A tyrosine in a loop, flanked by helices bearing aliphatic side chains and glutamates, marked the binding site on the target, Mediator-associated protein 3 from Brassicaceae (possibly a single domain of it). All structures and outcomes described here came from structure prediction, and none was measured experimentally.

Target sequence: MEEVAREEVEIDKDLRRKIKKTVKKILESSNLYKITEIKAREEASLKLDLDLSQDPYKVIVKEEVENFLEEAVKLIGNKLAMLPKRIESTSI

Starting minibinder, 67 residues: SSPAKRKLRVASEVIREYLRKKPGLEPASRDAAILVLRPSAFLLSLDSPKWARKALSLAERMIAVLQ

The two are predicted to dock like this:
């Protein structure tokens, strides 16, 4: 027996993908120094005509924000590792 | 705010001061410093000590390069 009311809030995988893609595009095109998760979620809500401030959508937005940050931290860490080690490894 | 967030704000200001004082900084170092500063606004919007510590670690590594 299925619980119909609970299924109304469940998101199919296509909608989940669309939300993540929309949020990623906003983050990539935004000034990350000034944009916040709340503002990115609001902009995505307008683009999708869907209130993303409620679960399960809010969790999906948070997941994508964190994925984006994880990639950024890895990229920055790699760049930093090249700076100090290149200087230290110079043998002149 | 959390202790990590406060430390990050201080570290970010140190990096900004270096960028102001050294306009001829090596381009790769300048680009890295700018990238380290970018996530700080997102960090303030996240209630996550984990992310604050990750960002602080990057900021401290950048300061070590700049000194």
């Amino acid at each position: 027996m299925e619980e119909v009311a609970r299924e109304e809030v469940e998101i199919d995988k296509d909608l989940r993908r669309k939300i993540k893609k929309t949020v990623k595009k906003i983050l990539e095109s935004s000034n990350l120094y000034k944009i916040t998760e709340i503002k990115a979620r609001e902009e995505a809500s307008l683009k999708l005509d869907l209130d993303l401030s409620q679960d399960p959508y809010k969790v999906i937005v948070k997941e994508e924000v964190e994925n984006f940050l994880e990639e950024a931290v890895k990229l920055i860490g790699n760049k930093l590792a090249m700076l100090p080690k290149r200087i230290e490894s110079t043998s002149i | 705010s959390s202790p990590a967030k406060r430390k990050l704000r201080v570290a970010s200001e140190v990096i900004r001061e270096y960028l102001r004082k050294k306009p001829g900084l090596e381009p790769a170092s300048r680009d890295a410093a700018i990238l380290v500063l970018r996530p700080s606004a997102f960090l303030l919007s996240l209630d996550s000590p984990k992310w604050a510590r990750k960002a602080l670690s990057l900021a401290e590594r950048m300061i070590a390069v700049l000194q």

The binder met the target mainly through helices 2 and 3. Its Phe42 lay among target Leu27, Ile35, Thr36, Val65 and Leu69, while its Leu35, Trp51, Leu58 and Met62 followed the target helix from Glu66 to Leu80. Each mutant was built on, and compared with, the best design so far, termed the incumbent.

## Arg38 to Lys

Replacing binder Arg38 with Lys in helix 2 was predicted to be neutral, so Arg stayed. Both side chains rested against target Leu32, suggesting that either long aliphatic stem could supply this contact.

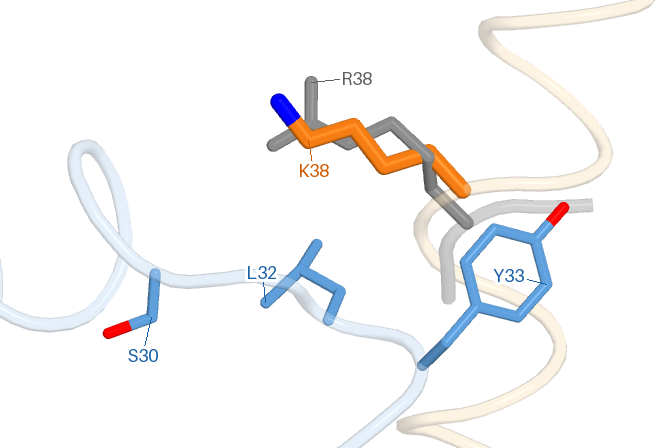
Binder Arg38 to Lys near target Ser30, Leu32 and Tyr33, with the old side chain gray, the new one orange and the target residues blue. Dashes in these pictures mark polar contacts in a single prediction; a bond that most other predictions lack is treated as absent in the text.

## Ala32 to Phe, Leu35 to Gln, Leu46 to Met

The mutant combining Ala32 to Phe, Leu35 to Gln and Leu46 to Met ranked far worse. In the incumbent, binder Ala32 grazed target Leu80 and Leu83, binder Leu35 lay against Ile76 and Lys79, and the binder's loop residue Leu46 met Glu37. The mutant could not be placed reliably, and the three effects could not be separated.

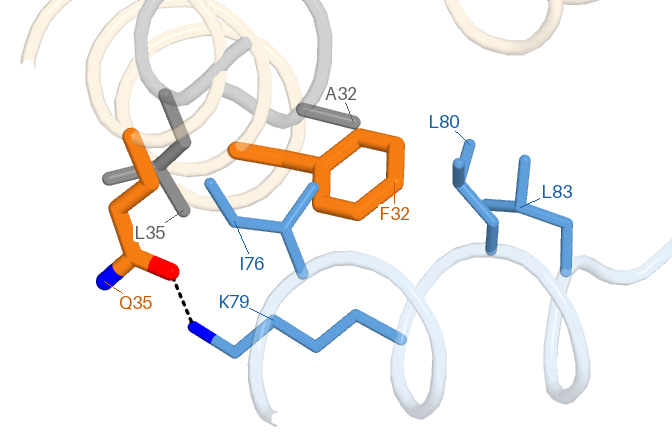
Binder Ala32 to Phe and Leu35 to Gln, with target Ile76, Lys79, Leu80 and Leu83.

## Leu35 to Lys

On its own, Leu35 to Lys in binder helix 2 was computed to be strongly unfavorable. No dependable complex emerged, plausibly because a charged group suited neither the hydrophobic Ile76 nor the like-charged Lys79 of the target.

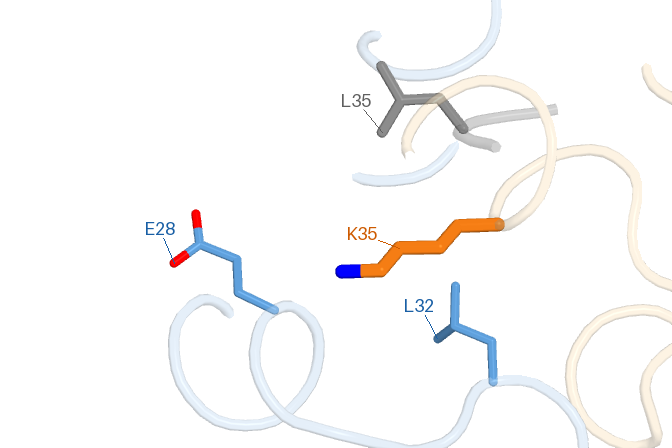
Binder Leu35 to Lys, with target Glu28 and Leu32 and the old binder superposed on the new pose.

## Trp51 to Tyr

The modelled interface deteriorated with Trp51 to Tyr in binder helix 3. Both rings contacted target Glu66, Leu69 and Glu70, so the contacts alone did not explain the decline. The larger indole may have covered that surface more fully.

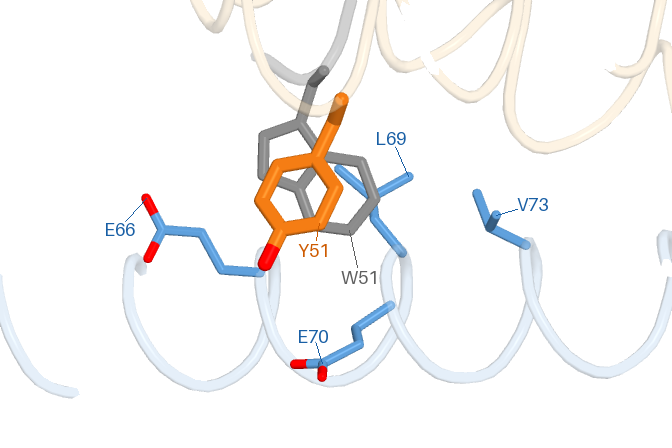
Binder Trp51 to Tyr, with target Glu66, Leu69, Glu70 and Val73.

## Arg38 to Asn, Ala41 to Ile, Trp51 to Asn

Together, Arg38 to Asn, Ala41 to Ile and Trp51 to Asn were predicted to be highly deleterious. The original residues had touched target Leu32, Tyr33 and the helix around Leu69, respectively, whereas the mutant's placement was uncertain. Loss of the indole was one possible cause among several.

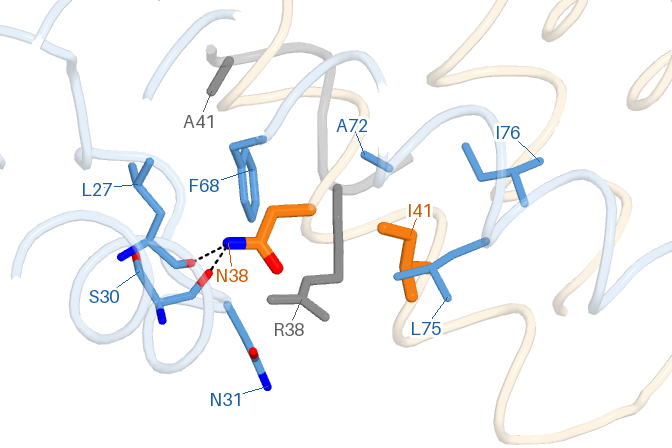
Binder Arg38 to Asn and Ala41 to Ile, with target residues including Leu27, Phe68, Ala72 and Ile76.

## Val36 to Met, Arg38 to Met, Trp51 to Arg

A much weaker binder was expected from Val36 to Met, Arg38 to Met and Trp51 to Arg. Binder Val36 had only brushed target Ile76 and Leu80, while the other two had packed against the target's loop and helix. With no reliable model of the complex, the loss could not be assigned to any one replacement.

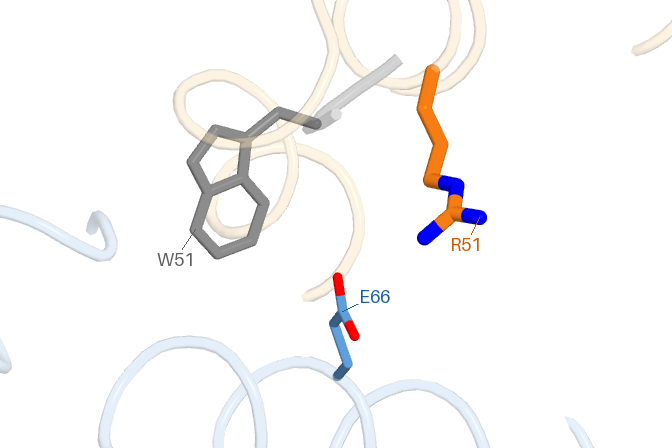
Binder Trp51 to Arg, with target Glu66 and the old binder overlaid on the new pose.

## Val36 to Leu

Val36 to Leu in binder helix 2 ranked better, and this mutant became the incumbent. Leucine packed against target Ile76, which valine had scarcely reached. Elsewhere, binder Arg38 gained a hydrogen bond to the backbone of target Ser30, binder Pro39 met target Ala72, and the backbones of binder Phe42 and target Leu32 formed a hydrogen bond. The extra carbon may have filled a gap and helped seat the whole helix.

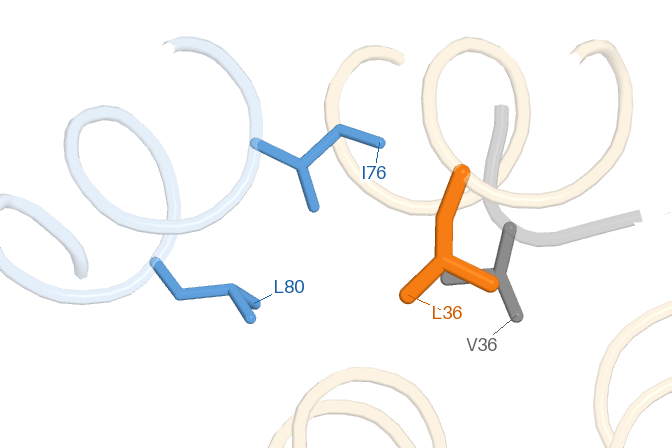
Binder Val36 to Leu, with target Ile76 and Leu80.

## Ser45 to Leu

Ser45 to Leu, at the end of binder helix 2, was computed to be unfavorable. Serine had sat against target Thr36, but leucine only skimmed target Tyr33 and Ile35, and binder Phe42 lost contact with target Glu37. A bulky nonpolar group appeared to fit poorly beside this loop.

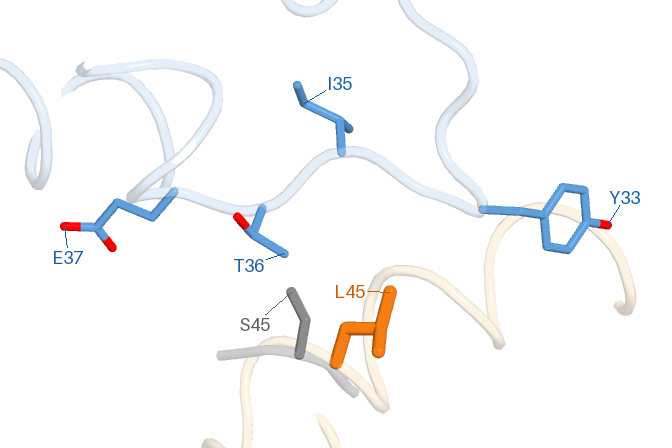
Binder Ser45 to Leu, with target Tyr33, Ile35, Thr36 and Glu37.

## Ala41 to Val, Ser45 to Gln, Trp51 to Lys

With Ala41 to Val, Ser45 to Gln and Trp51 to Lys, the modelled interface deteriorated sharply. These positions had contacted target Tyr33, Thr36 and the helix from Glu66 to Val73, but no trustworthy arrangement remained. The result was consistent with a need for binder Trp51, without isolating it.

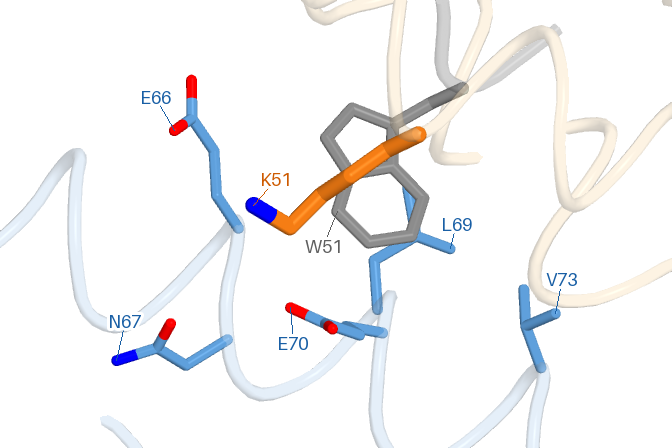
Binder Trp51 to Lys, with target Glu66, Asn67, Leu69, Glu70 and Val73.

## Leu58 to Phe

Leu58 to Phe in binder helix 3 ranked far worse. The ring kept leucine's contacts with target Val73, Ile76 and Leu80 and added Gly77, while binder Arg38 parted from target Tyr33. The larger group may have propped the helices apart, so an added contact need not have meant a better fit.

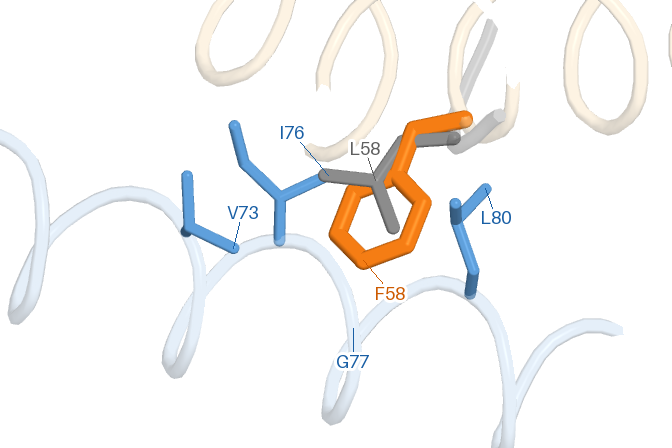
Binder Leu58 to Phe, with target Val73, Ile76, Gly77 and Leu80.

## Phe42 to Met

Phe42 to Met in binder helix 2 was predicted to be severely deleterious. Methionine occupied the same pocket but lost target Leu32, Glu37 and Phe68, along with the backbone hydrogen bond to Leu32. The bond from binder Arg38 to target Ser30 also disappeared, although binder Lys54 gained a salt bridge to target Glu70. The pocket probably favored a broad, rigid ring over a flexible chain.

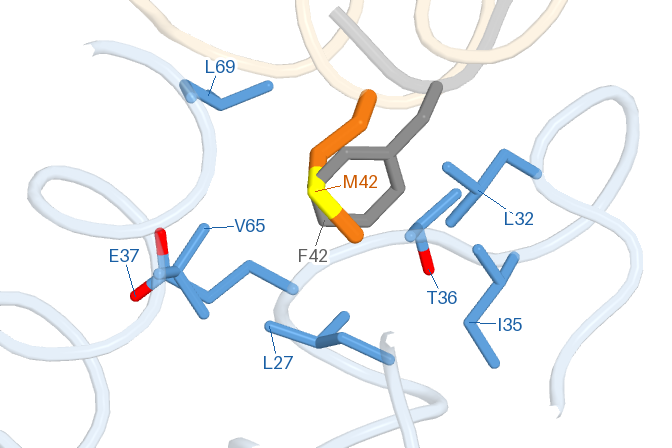
Binder Phe42 to Met, with target Leu27, Leu32, Ile35, Thr36, Glu37, Val65 and Leu69.

## Ser45 to Lys

The modelled interface improved with binder Ser45 to Lys, which was carried forward alongside Leu36. Lysine retained the contact with target Thr36 and formed hydrogen bonds to the backbone of target Leu32, Tyr33 and Ile35. Binder Lys50 also gained a salt bridge to target Glu66. At position 45, the slender chain presumably let an ammonium group reach the loop's carbonyl oxygens.

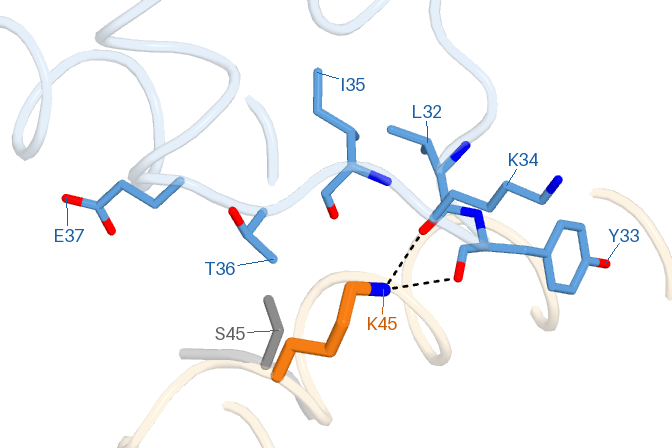
Binder Ser45 to Lys, with target residues Leu32 through Glu37.

## Glu26 to Gln, Met62 to Glu, Ala64 to Ser

The combination of Glu26 to Gln, Met62 to Glu and Ala64 to Ser was computed to be very unfavorable. Binder Glu26, in a loop, had lightly touched target Leu83, while in binder helix 3, Ala64 had no consistent partner and Met62 lay on target Leu80. A charge beside that leucine was a plausible cause, but it was not tested alone and the mutant's position was unresolved.

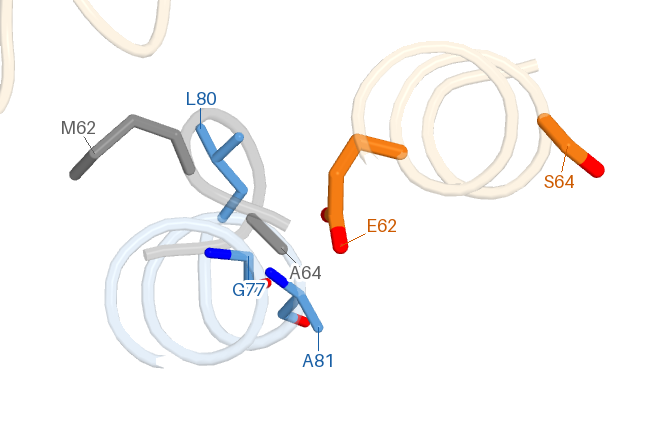
Binder Met62 to Glu and Ala64 to Ser, with target Gly77, Leu80 and Ala81 and the old binder superposed on the new pose.

## Lys45 to Trp

The Lys45 to Trp mutant was expected to be a far weaker binder. Tryptophan forfeited the hydrogen bonds to the target loop and made no lasting contact. Although binder Pro39 reached target Leu32, binder Arg38 lost target Ser30 and Leu32, and binder Phe42 lost target Leu27. As with leucine, bulk here seemed to unsettle the neighboring contacts.

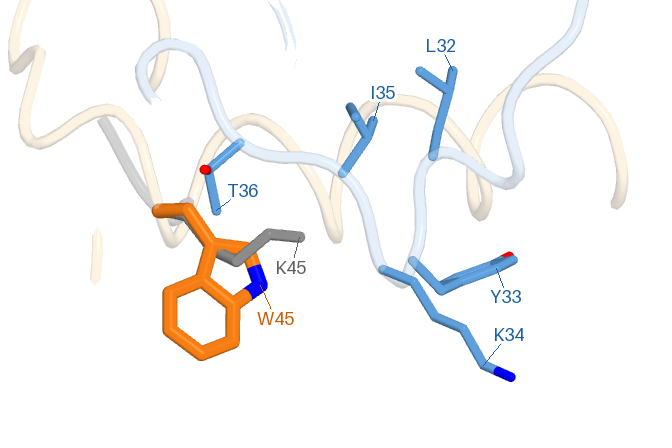
Binder Lys45 to Trp, with target residues Leu32 through Thr36.

## Phe42 to Met beside Lys45

Phe42 to Met, now made in the incumbent carrying Lys45, again ranked far worse. This time no credible complex was obtained, suggesting that the lysine's hydrogen bonds could not make up for the ring's packing in the pocket.

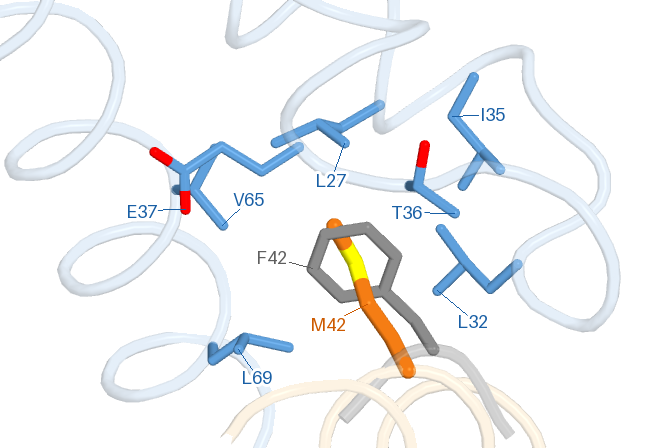
Binder Phe42 to Met, with target residues including Leu27, Leu32, Ile35, Val65 and Leu69.

## Ser29 to Glu, Ile34 to Glu, Leu43 to Val

Ser29 to Glu, Ile34 to Glu and Leu43 to Val, all in binder helix 2, were jointly predicted to be beneficial and were retained. Binder Glu29 packed against target Leu83, which serine had only grazed, and binder Val43 kept the contact with target Leu69. Binder position 34 had no steady partner before or after. Binder Lys45 gained contact with target Lys34, and binder Arg61 bonded to the backbone of target Gly77, while binder Arg38 lost its bond to target Ser30. No single replacement could be credited.

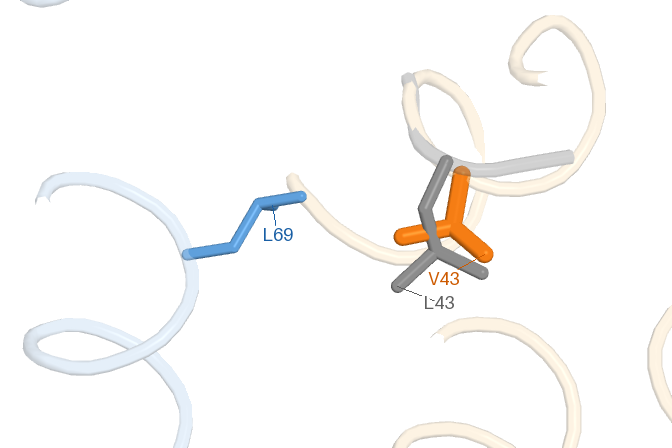
Binder Leu43 to Val, with target Leu69.

## Ala32 to Pro

Binder Ala32 to Pro was computed to be strongly unfavorable. Alanine had made only marginal contact with target Lys79 and Leu80, yet the mutant could not be positioned with confidence. Proline lacks a backbone amide hydrogen and probably disrupted helix 2.

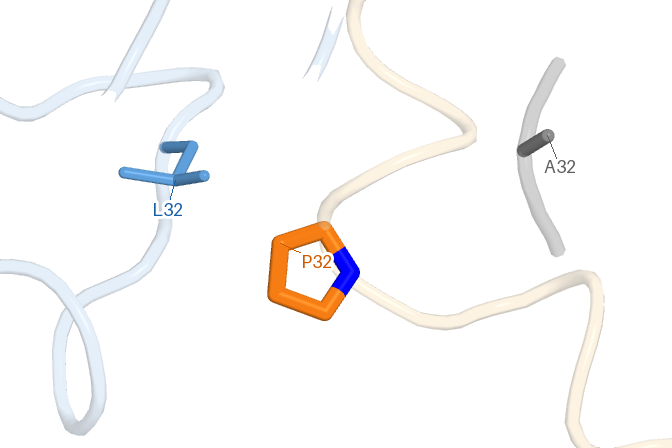
Binder Ala32 to Pro, with target Leu32 and the old binder overlaid on the new pose.

## The resulting design and the target's preferences

The best design ranked far better than the start and had a confidently predicted interface. It carried Ser29 to Glu, Ile34 to Glu, Val36 to Leu, Leu43 to Val and Ser45 to Lys.

Final sequence: SSPAKRKLRVASEVIREYLRKKPGLEPAERDAAELLLRPSAFVLKLDSPKWARKALSLAERMIAVLQ

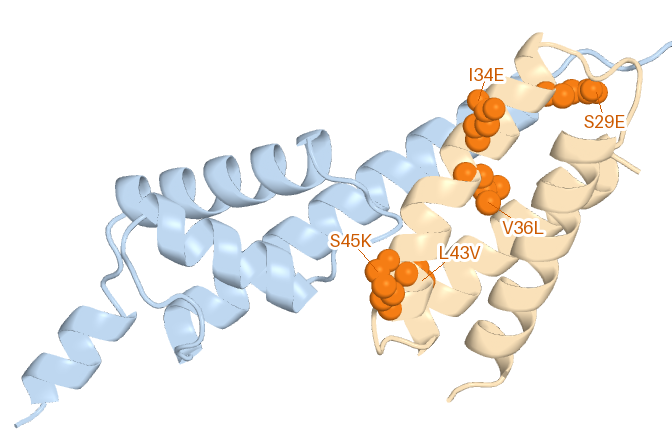
The final complex, with the target pale blue, the binder pale orange and side chains differing from the start as orange spheres.

The predictions favored a hydrophobic binder face built around two aromatic residues: Phe42 in the pocket between the target's loop and helices, and Trp51 over target Leu69 and its neighbors. Leucines at binder positions 35, 36 and 58 suited the surface around target Ile76, with binder Met62 covering target Leu80. Polar contacts completed the interface. Binder Lys45 donated hydrogen bonds to the backbone around target Tyr33, binder Lys54 paired with target Glu70, and binder Arg61 reached the backbone of target Gly77. Either Arg or Lys served at binder position 38.

The predictions disfavored smaller replacements for binder Phe42 or Trp51, lysine at position 35, phenylalanine at 58, bulky hydrophobic groups at 45 and proline at 32 within helix 2.